A nanobody against Thermoproteus UPF0248 protein B7L68_05985

The surface that this nanobody covered on its target, the Thermoproteus UPF0248 protein B7L68_05985, consisted mainly of strands and neighbouring loops, with a small contribution from a helix. All structures were computed, as was every verdict on whether a mutation helped or hurt binding; nothing was measured.

Target sequence: MGHTPRSSGRSSARGRLLRPDAGTSVNPIRGILNKLRWTGQRGSIVYVNRGSPGDLAEISTEELAEIGHGGFTTKSGAYIPYHRVVEIRDGEGKVLLKRRR

Starting nanobody: QVQLQESGGGLVQAGGSLRLSCAASGRTSSILAMGWFRQAPGKEREFVATISWSLGNTYYTDSVKGRFTISRDNAKNTVYLQMNSLKPDDTAVYYCAADPRGRPYNIDESDYDYWGQGTQVTVSS

Here is the predicted structure of the unmutated complex.
Amino acid sequence: MGHTPRSSGRSSARGRLLRPDAGTSVNPIRGILNKLRWTGQRGSIVYVNRGSPGDLAEISTEELAEIGHGGFTTKSGAYIPYHRVVEIRDGEGKVLLKRRR
Amino acid sequence: QVQLQESGGGLVQAGGSLRLSCAASGRTSSILAMGWFRQAPGKEREFVATISWSLGNTYYTDSVKGRFTISRDNAKNTVYLQMNSLKPDDTAVYYCAADPRGRPYNIDESDYDYWGQGTQVTVSS
Repeated sequence: MGHTPRSSGRSSARGRLLRPDAGTSVNPIRGILNKLRWTGQRGSIVYVNRGSPGDLAEISTEELAEIGHGGFTTKSGAYIPYHRVVEIRDGEGKVLLKRRR
Repeated sequence: QVQLQESGGGLVQAGGSLRLSCAASGRTSSILAMGWFRQAPGKEREFVATISWSLGNTYYTDSVKGRFTISRDNAKNTVYLQMNSLKPDDTAVYYCAADPRGRPYNIDESDYDYWGQGTQVTVSS
């Protein structure tokens, strides 16, 4: 019965040519931040930051400089590793990622 | 892009209380923190209190701790400053400010892009 899709069944055996070089451990936070940047959306990031009230801080994605493999840098020169990130919202305040610290 | 309107200032005797309000309009979804500053005659404008919009964390200058409480109502896009046990030294124009950029908090005016016009608070002895 129609279990077989009509798709060509094209093998992705050459996926290494079609796949971006994502490495073996691309952090999903990096993907979310890059998507916000490429779509021109402003968002916000909440991260663990000792010394801030409640040991948390929040920064606009417009303050990001580089979005790296293990974390991001800010225009002020700080480096924030992804494991410190606890929440990301888009420009309308919708939660895109939230995780337990 | 964000407009701020303060209200609630006035004249009060020492020991009294006032509650300031600051309503935000415009692109309010961009606000990450809101704060209060004040400027007494002949003095530089100084930080009073700040509150994180999404986190709700607060921070106060030492001279108002225990007497002033900043709070927010995100549904109304409004920040409040409850000022109790007022002293003549609290006399100033109070300004509401909004921070759309964020970063580890500091008490610097340069972290706030949007400002209200100010409301006068006068505390008589």

Residues are numbered sequentially along each chain, not by an antibody scheme. In the starting model, CDR1 placed L32 against target E58, I59 and S60, while S30 made a backbone hydrogen bond to target R42. In CDR2, S54 hydrogen-bonded to target E58, L55 lay against target V46 and L56, and N57 met target P53. In CDR3, P100 reached target R42, and R101 met target S60 and E63. Each round mutated the best design so far, called the template, and was compared with it.

1. L32T/S54D/P104I was predicted to make the nanobody bind worse. The variant could not be placed reliably, so its contacts were unknown. Binder L32 had rested on a target strand, S54 had bonded to target E58, and P104 had grazed the surface near target S52. Putting aspartate beside E58 may have caused charge repulsion, but no single mutation could be blamed. The starting design remained the template.

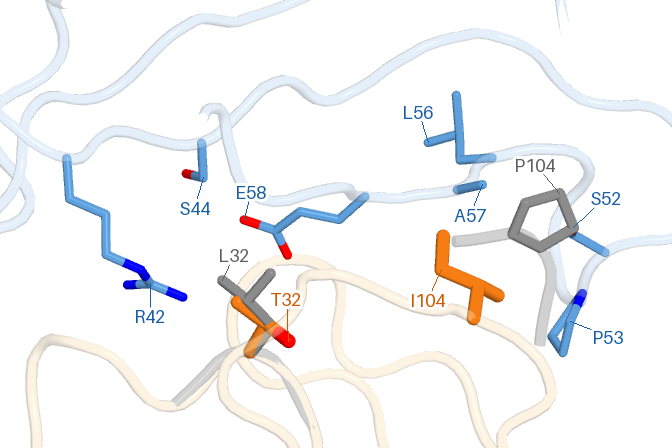
P104I and L32T laid onto the earlier design's pose, with old side chains gray, new ones orange and target residues, including R42, S52, P53 and E58, blue. Here and below, any dashes link polar atoms that lie close in one sampled model; some don't hold up in repeat predictions, and the text doesn't count them.

2. R101L was evaluated next, and the computed verdict was unfavorable. Binder R101 had shared a backbone-to-backbone hydrogen bond with target S60 and leaned against target E63; with leucine, no dependable binding mode emerged. Leucine could in principle make the same backbone bond, which suggested that the long, positive side chain mattered beside this acidic residue.

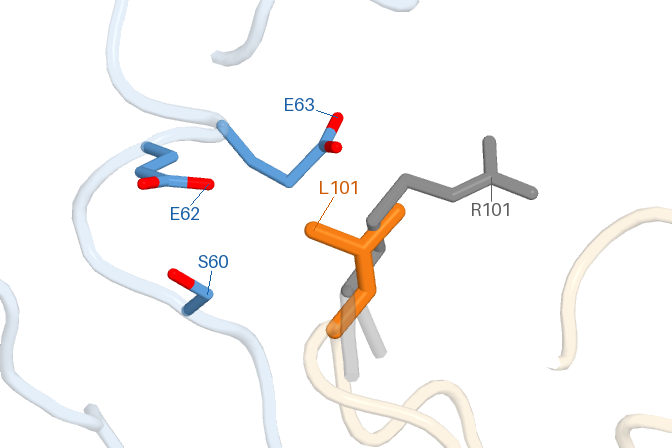
R101L with target S60, E62 and E63.

3. With S29Q/S30W/Y105Q, modelled engagement of the target improved, and the variant became the template. Binder W30 kept the backbone hydrogen bond to target R42 and added packing against it, a pairing that suits an aromatic ring and an arginine. Binder Q105 bonded to the backbone of target G51, where tyrosine had only brushed target S52. Binder Q29 stayed peripheral. Either new contact could have contributed, and their effects were not separated.

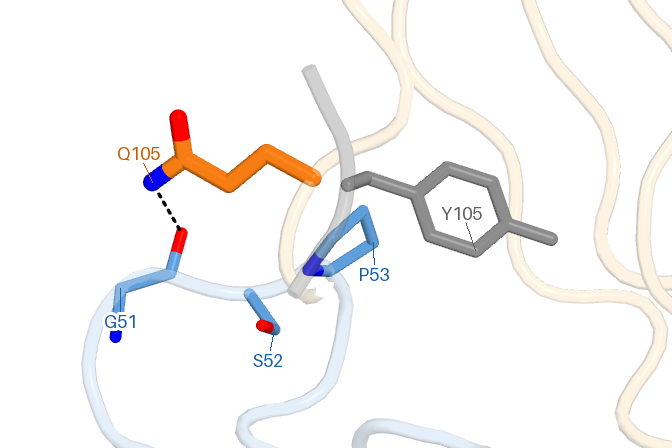
Y105Q with target G51, S52 and P53.

4. The P104L variant was predicted to engage the target less strongly than the template did. In the updated template, binder P104 made a backbone hydrogen bond to target S52. Leucine merely skimmed that region, and the bond from binder Q105 to target G51 disappeared too. New packing between binder Q29 and target E92 did not compensate. Proline's ring probably held this part of CDR3 in a useful shape.

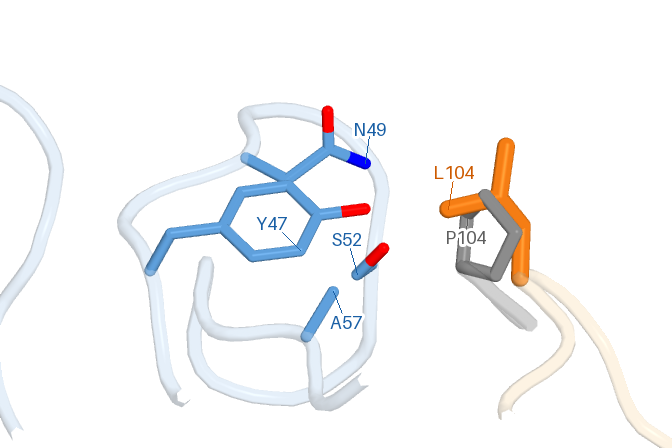
P104L with target Y47, N49, S52 and A57.

5. P100W greatly weakened predicted binding. Binder P100 had made a backbone hydrogen bond to target R42, whereas the tryptophan variant had no trustworthy placement on the target. The large indole may have been too bulky for this part of CDR3, although that remained an inference without a reliable structure.

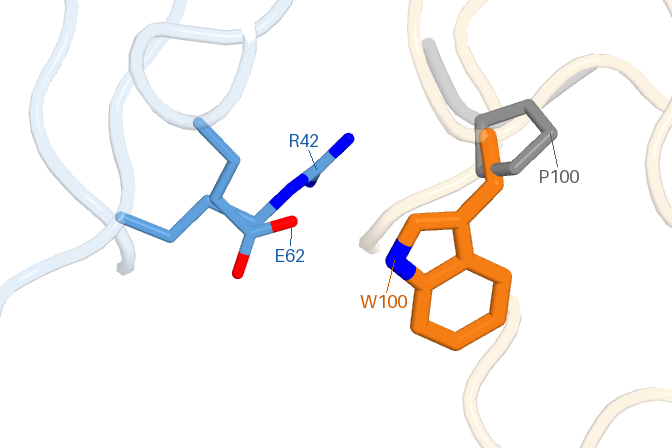
P100W with target R42 and E62.

6. As a variant of the template, N57V was a weaker binder in the model. Binder N57 had both touched target P53 and hydrogen-bonded to its backbone. Valine preserved the packing but had no polar side-chain group for the bond, and binder Q105 also lost its link to target G51. This target loop appeared to reward hydrogen bonding beyond simple hydrophobic cover.

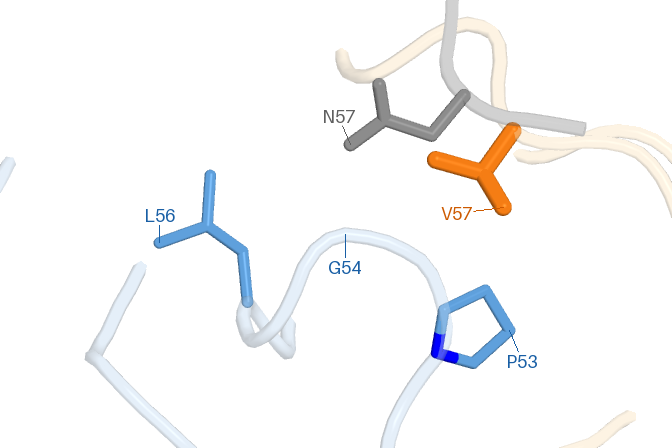
N57V with target P53, G54 and L56.

7. W30I/L55I/P100F made the nanobody a poorer predicted binder. Binder I30 and F100 retained the backbone hydrogen bonds to target R42, I30 still lay against that arginine, and binder I55 still covered target V46 and L56. The contacts therefore did not explain the decline, nor show which mutation caused it. The round 3 design stayed as the template.

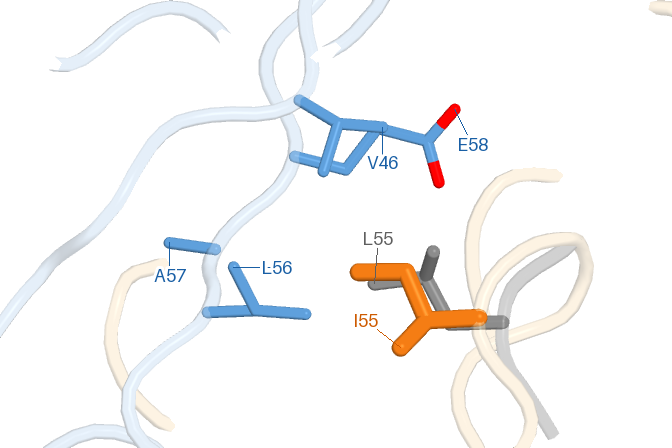
L55I with target V46, L56, A57 and E58.

8. For G102K, the computed effect on binding was strongly unfavorable. Binder G102 had made only glancing contact with target E58 and I59, yet the lysine variant could not be positioned with any certainty. A nearby glutamate was not enough to make a positive charge useful. Glycine may have been needed because space was tight or because the loop required its backbone freedom.

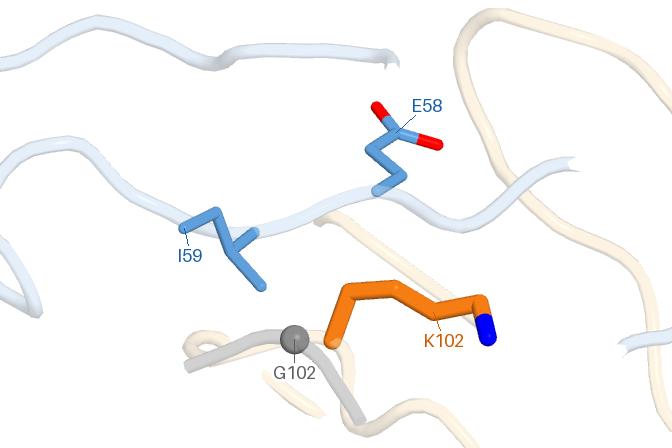
G102K with target E58 and I59.

9. Under L32A, predicted engagement fell far below that of the template. Binder L32 had spanned target E58, I59 and S60, and trimming it to a methyl group left no convincing model of the complex. Leucine's nonpolar bulk against this strand was probably one of the main supports of the interface, a reading also compatible with round 1.

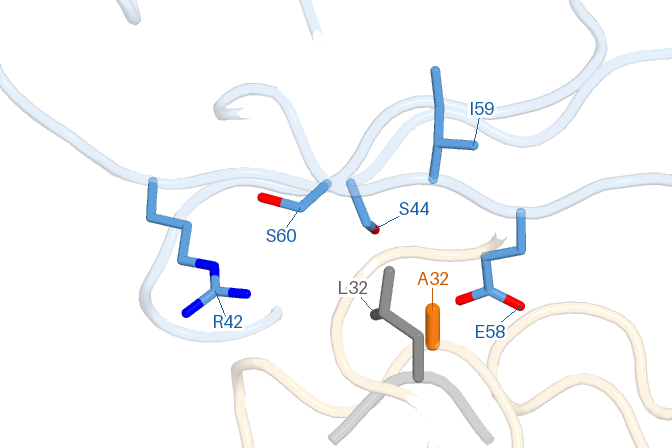
L32A with target R42, S44, E58, I59 and S60.

10. The P104E variant was expected to hold the target less strongly than the template. Binder E104 kept the backbone hydrogen bond to target S52 and added packing on target N49, so the contacts alone did not account for the result. Losing proline's rigidity or partly burying a charge may have cost more than the added contact returned.

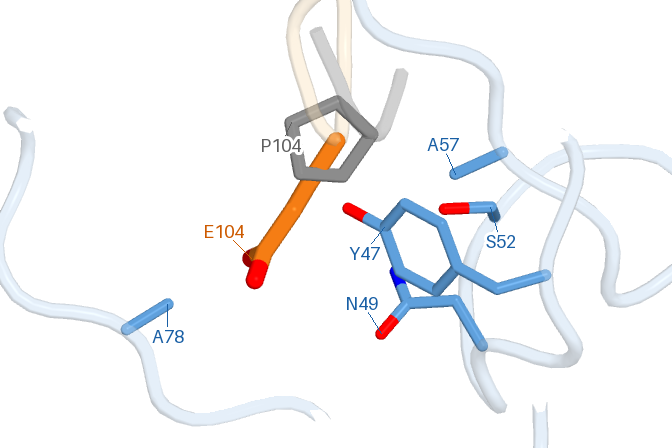
P104E with target Y47, N49, S52, A57 and A78.

11. P100L strengthened predicted binding and was carried into the template. Binder L100 made the same backbone hydrogen bond to target R42 as proline had, and no new contact explained the gain. Leucine may have relaxed the loop or filled space better without the bulk of the tryptophan in round 5. Phenylalanine had been tried only alongside other mutations, so its own effect was unknown.

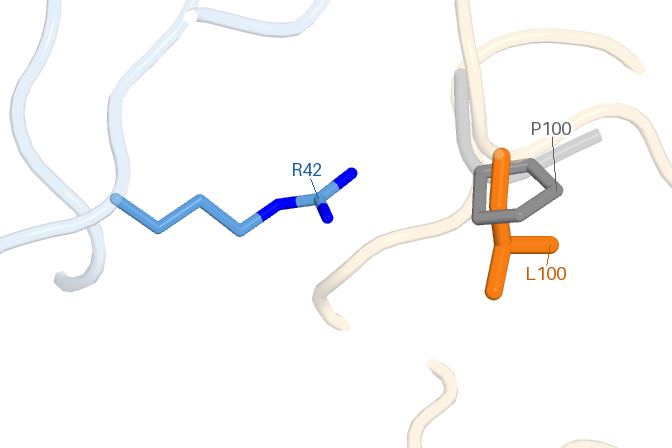
P100L with target R42.

12. R103L gave a far weaker predicted binder than the new template. Binder R103 had formed a salt bridge with target E63, while leucine found no lasting contact. The backbone hydrogen bonds from binder W30 to target R42 and from binder P104 to target S52 were lost as well. The spread of these losses suggested that the arginine helped seat the nanobody as a whole.

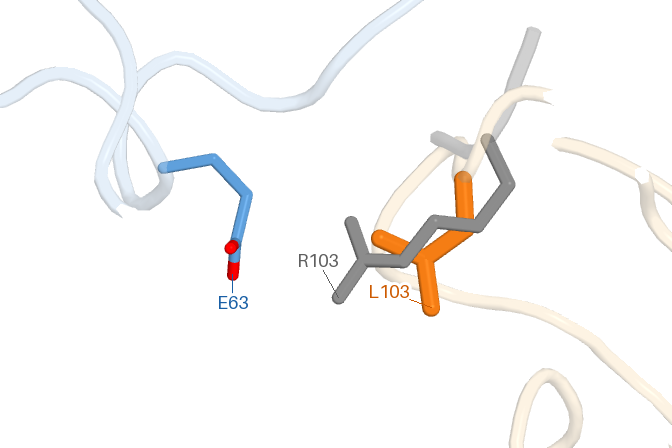
R103L with target E63.

13. S54G was predicted to make the nanobody bind much worse. Binder S54 had hydrogen-bonded to target E58, and without it the binding arrangement became uncertain. Glycine removes the hydroxyl and loosens the backbone, either of which could have mattered. A small donor facing the carboxylate seemed the best fit, and the aspartate of round 1 would not have supplied one either.

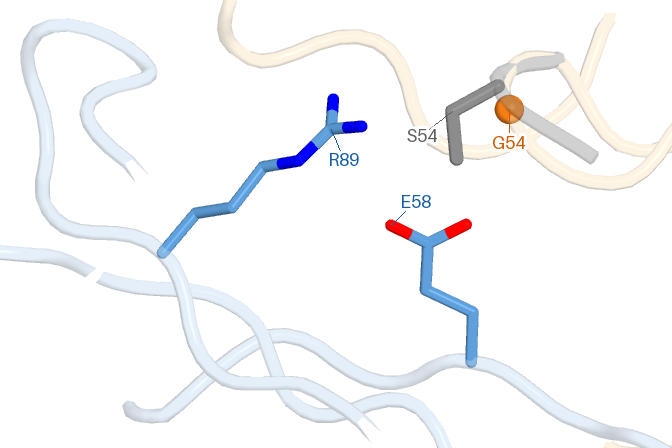
S54G with target E58 and R89.

14. P104V was assessed, and the prediction was strongly unfavorable. Binder V104 lost the backbone hydrogen bond to target S52 and made only faint contact with target Y47, N49 and S52. Leucine, glutamate and valine had now each fallen short as single replacements. Given their different chemistry, the likeliest common cause was the loss of proline's backbone constraint.

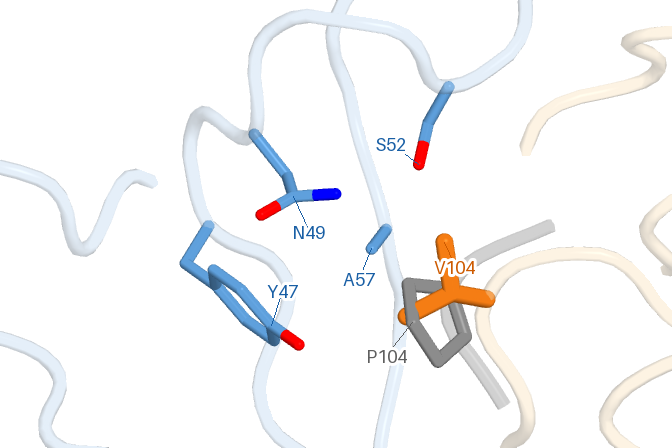
P104V with target Y47, N49, S52 and A57.

15. With Y59R, computed engagement improved over the template, and the mutation was kept. Binder Y59, in CDR2, had rested against target P53. Arginine maintained that packing and added a hydrogen bond to the backbone of target G51. Its long aliphatic stem and hydrogen-donating tip plausibly suited a loop that offered both a proline ring and accessible carbonyls.

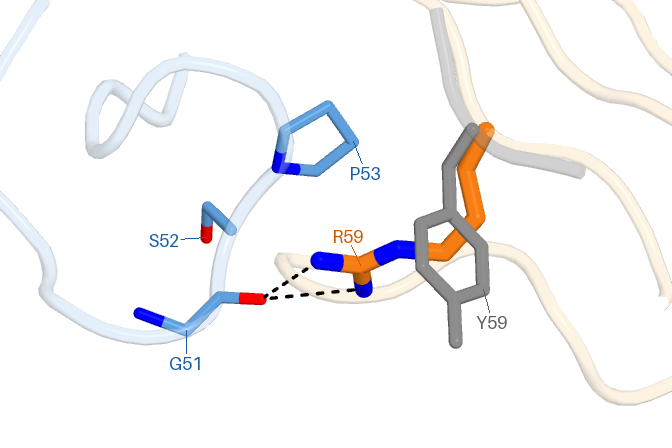
Y59R with target G51, S52 and P53.

16. The W30S/N57S/L100P variant engaged the target less strongly in the model and was not adopted. Binder S30 kept its backbone hydrogen bond to target R42 but lost tryptophan's packing. Binder S57 still touched target P53, but no longer bonded to its backbone or lay against target G54. Binder P100 kept its bond to target R42 while undoing the favorable mutation of round 11. A regained salt bridge between binder R103 and target E63 did not offset these changes, whose individual costs were unresolved.

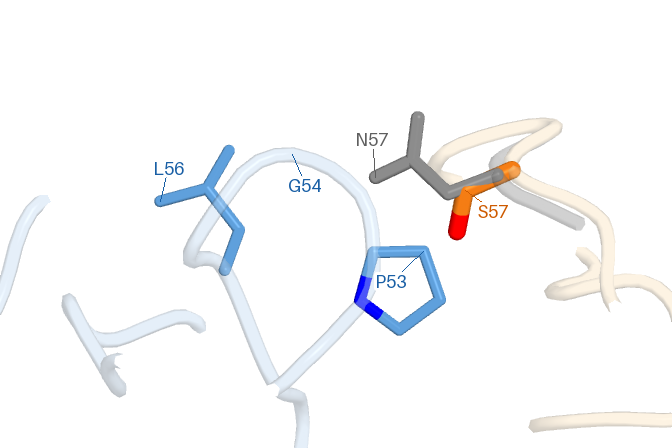
N57S with target P53, G54 and L56.

The best design overall was the template from round 15, carrying S29Q/S30W/Y59R/P100L/Y105Q. It was predicted to bind far better than the starting nanobody, and its interface was modelled with confidence.

Final nanobody: QVQLQESGGGLVQAGGSLRLSCAASGRTQWILAMGWFRQAPGKEREFVATISWSLGNTRYTDSVKGRFTISRDNAKNTVYLQMNSLKPDDTAVYYCAADLRGRPQNIDESDYDYWGQGTQVTVSS

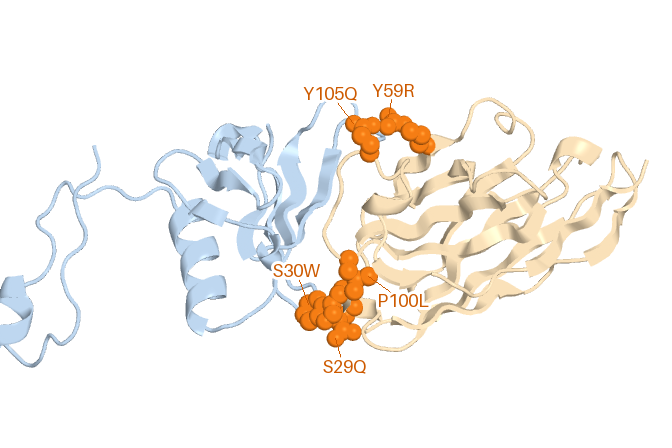
The whole final complex, with the target pale blue, the binder pale orange and the side chains that differ from the start shown as orange spheres.

Along the target's strands, the predictions favored a substantial nonpolar side chain at binder position 32, where leucine covered target E58 to S60, and a small hydrogen-bond donor at binder position 54, facing target E58. Binder L55 covered target V46 and L56, though it was never varied alone. At the target loop from G51 to G54, they favored polar side chains able to reach the backbone, namely binder N57, R59 and Q105, supported by proline at 104. Beside target R42, they favored binder L100 and W30, although W30 and Q105 were introduced together and neither earned separate credit.

In the rest of CDR3, the predictions favored arginines at 101 and 103, near target E63, with glycine between them, even though the R103 salt bridge did not appear in every template. The binder changes they argued against were shrinking L32, stripping the polar group from S54 or N57, putting tryptophan at 100, exchanging R101 or R103 for leucine, placing a long side chain at 102, and replacing P104.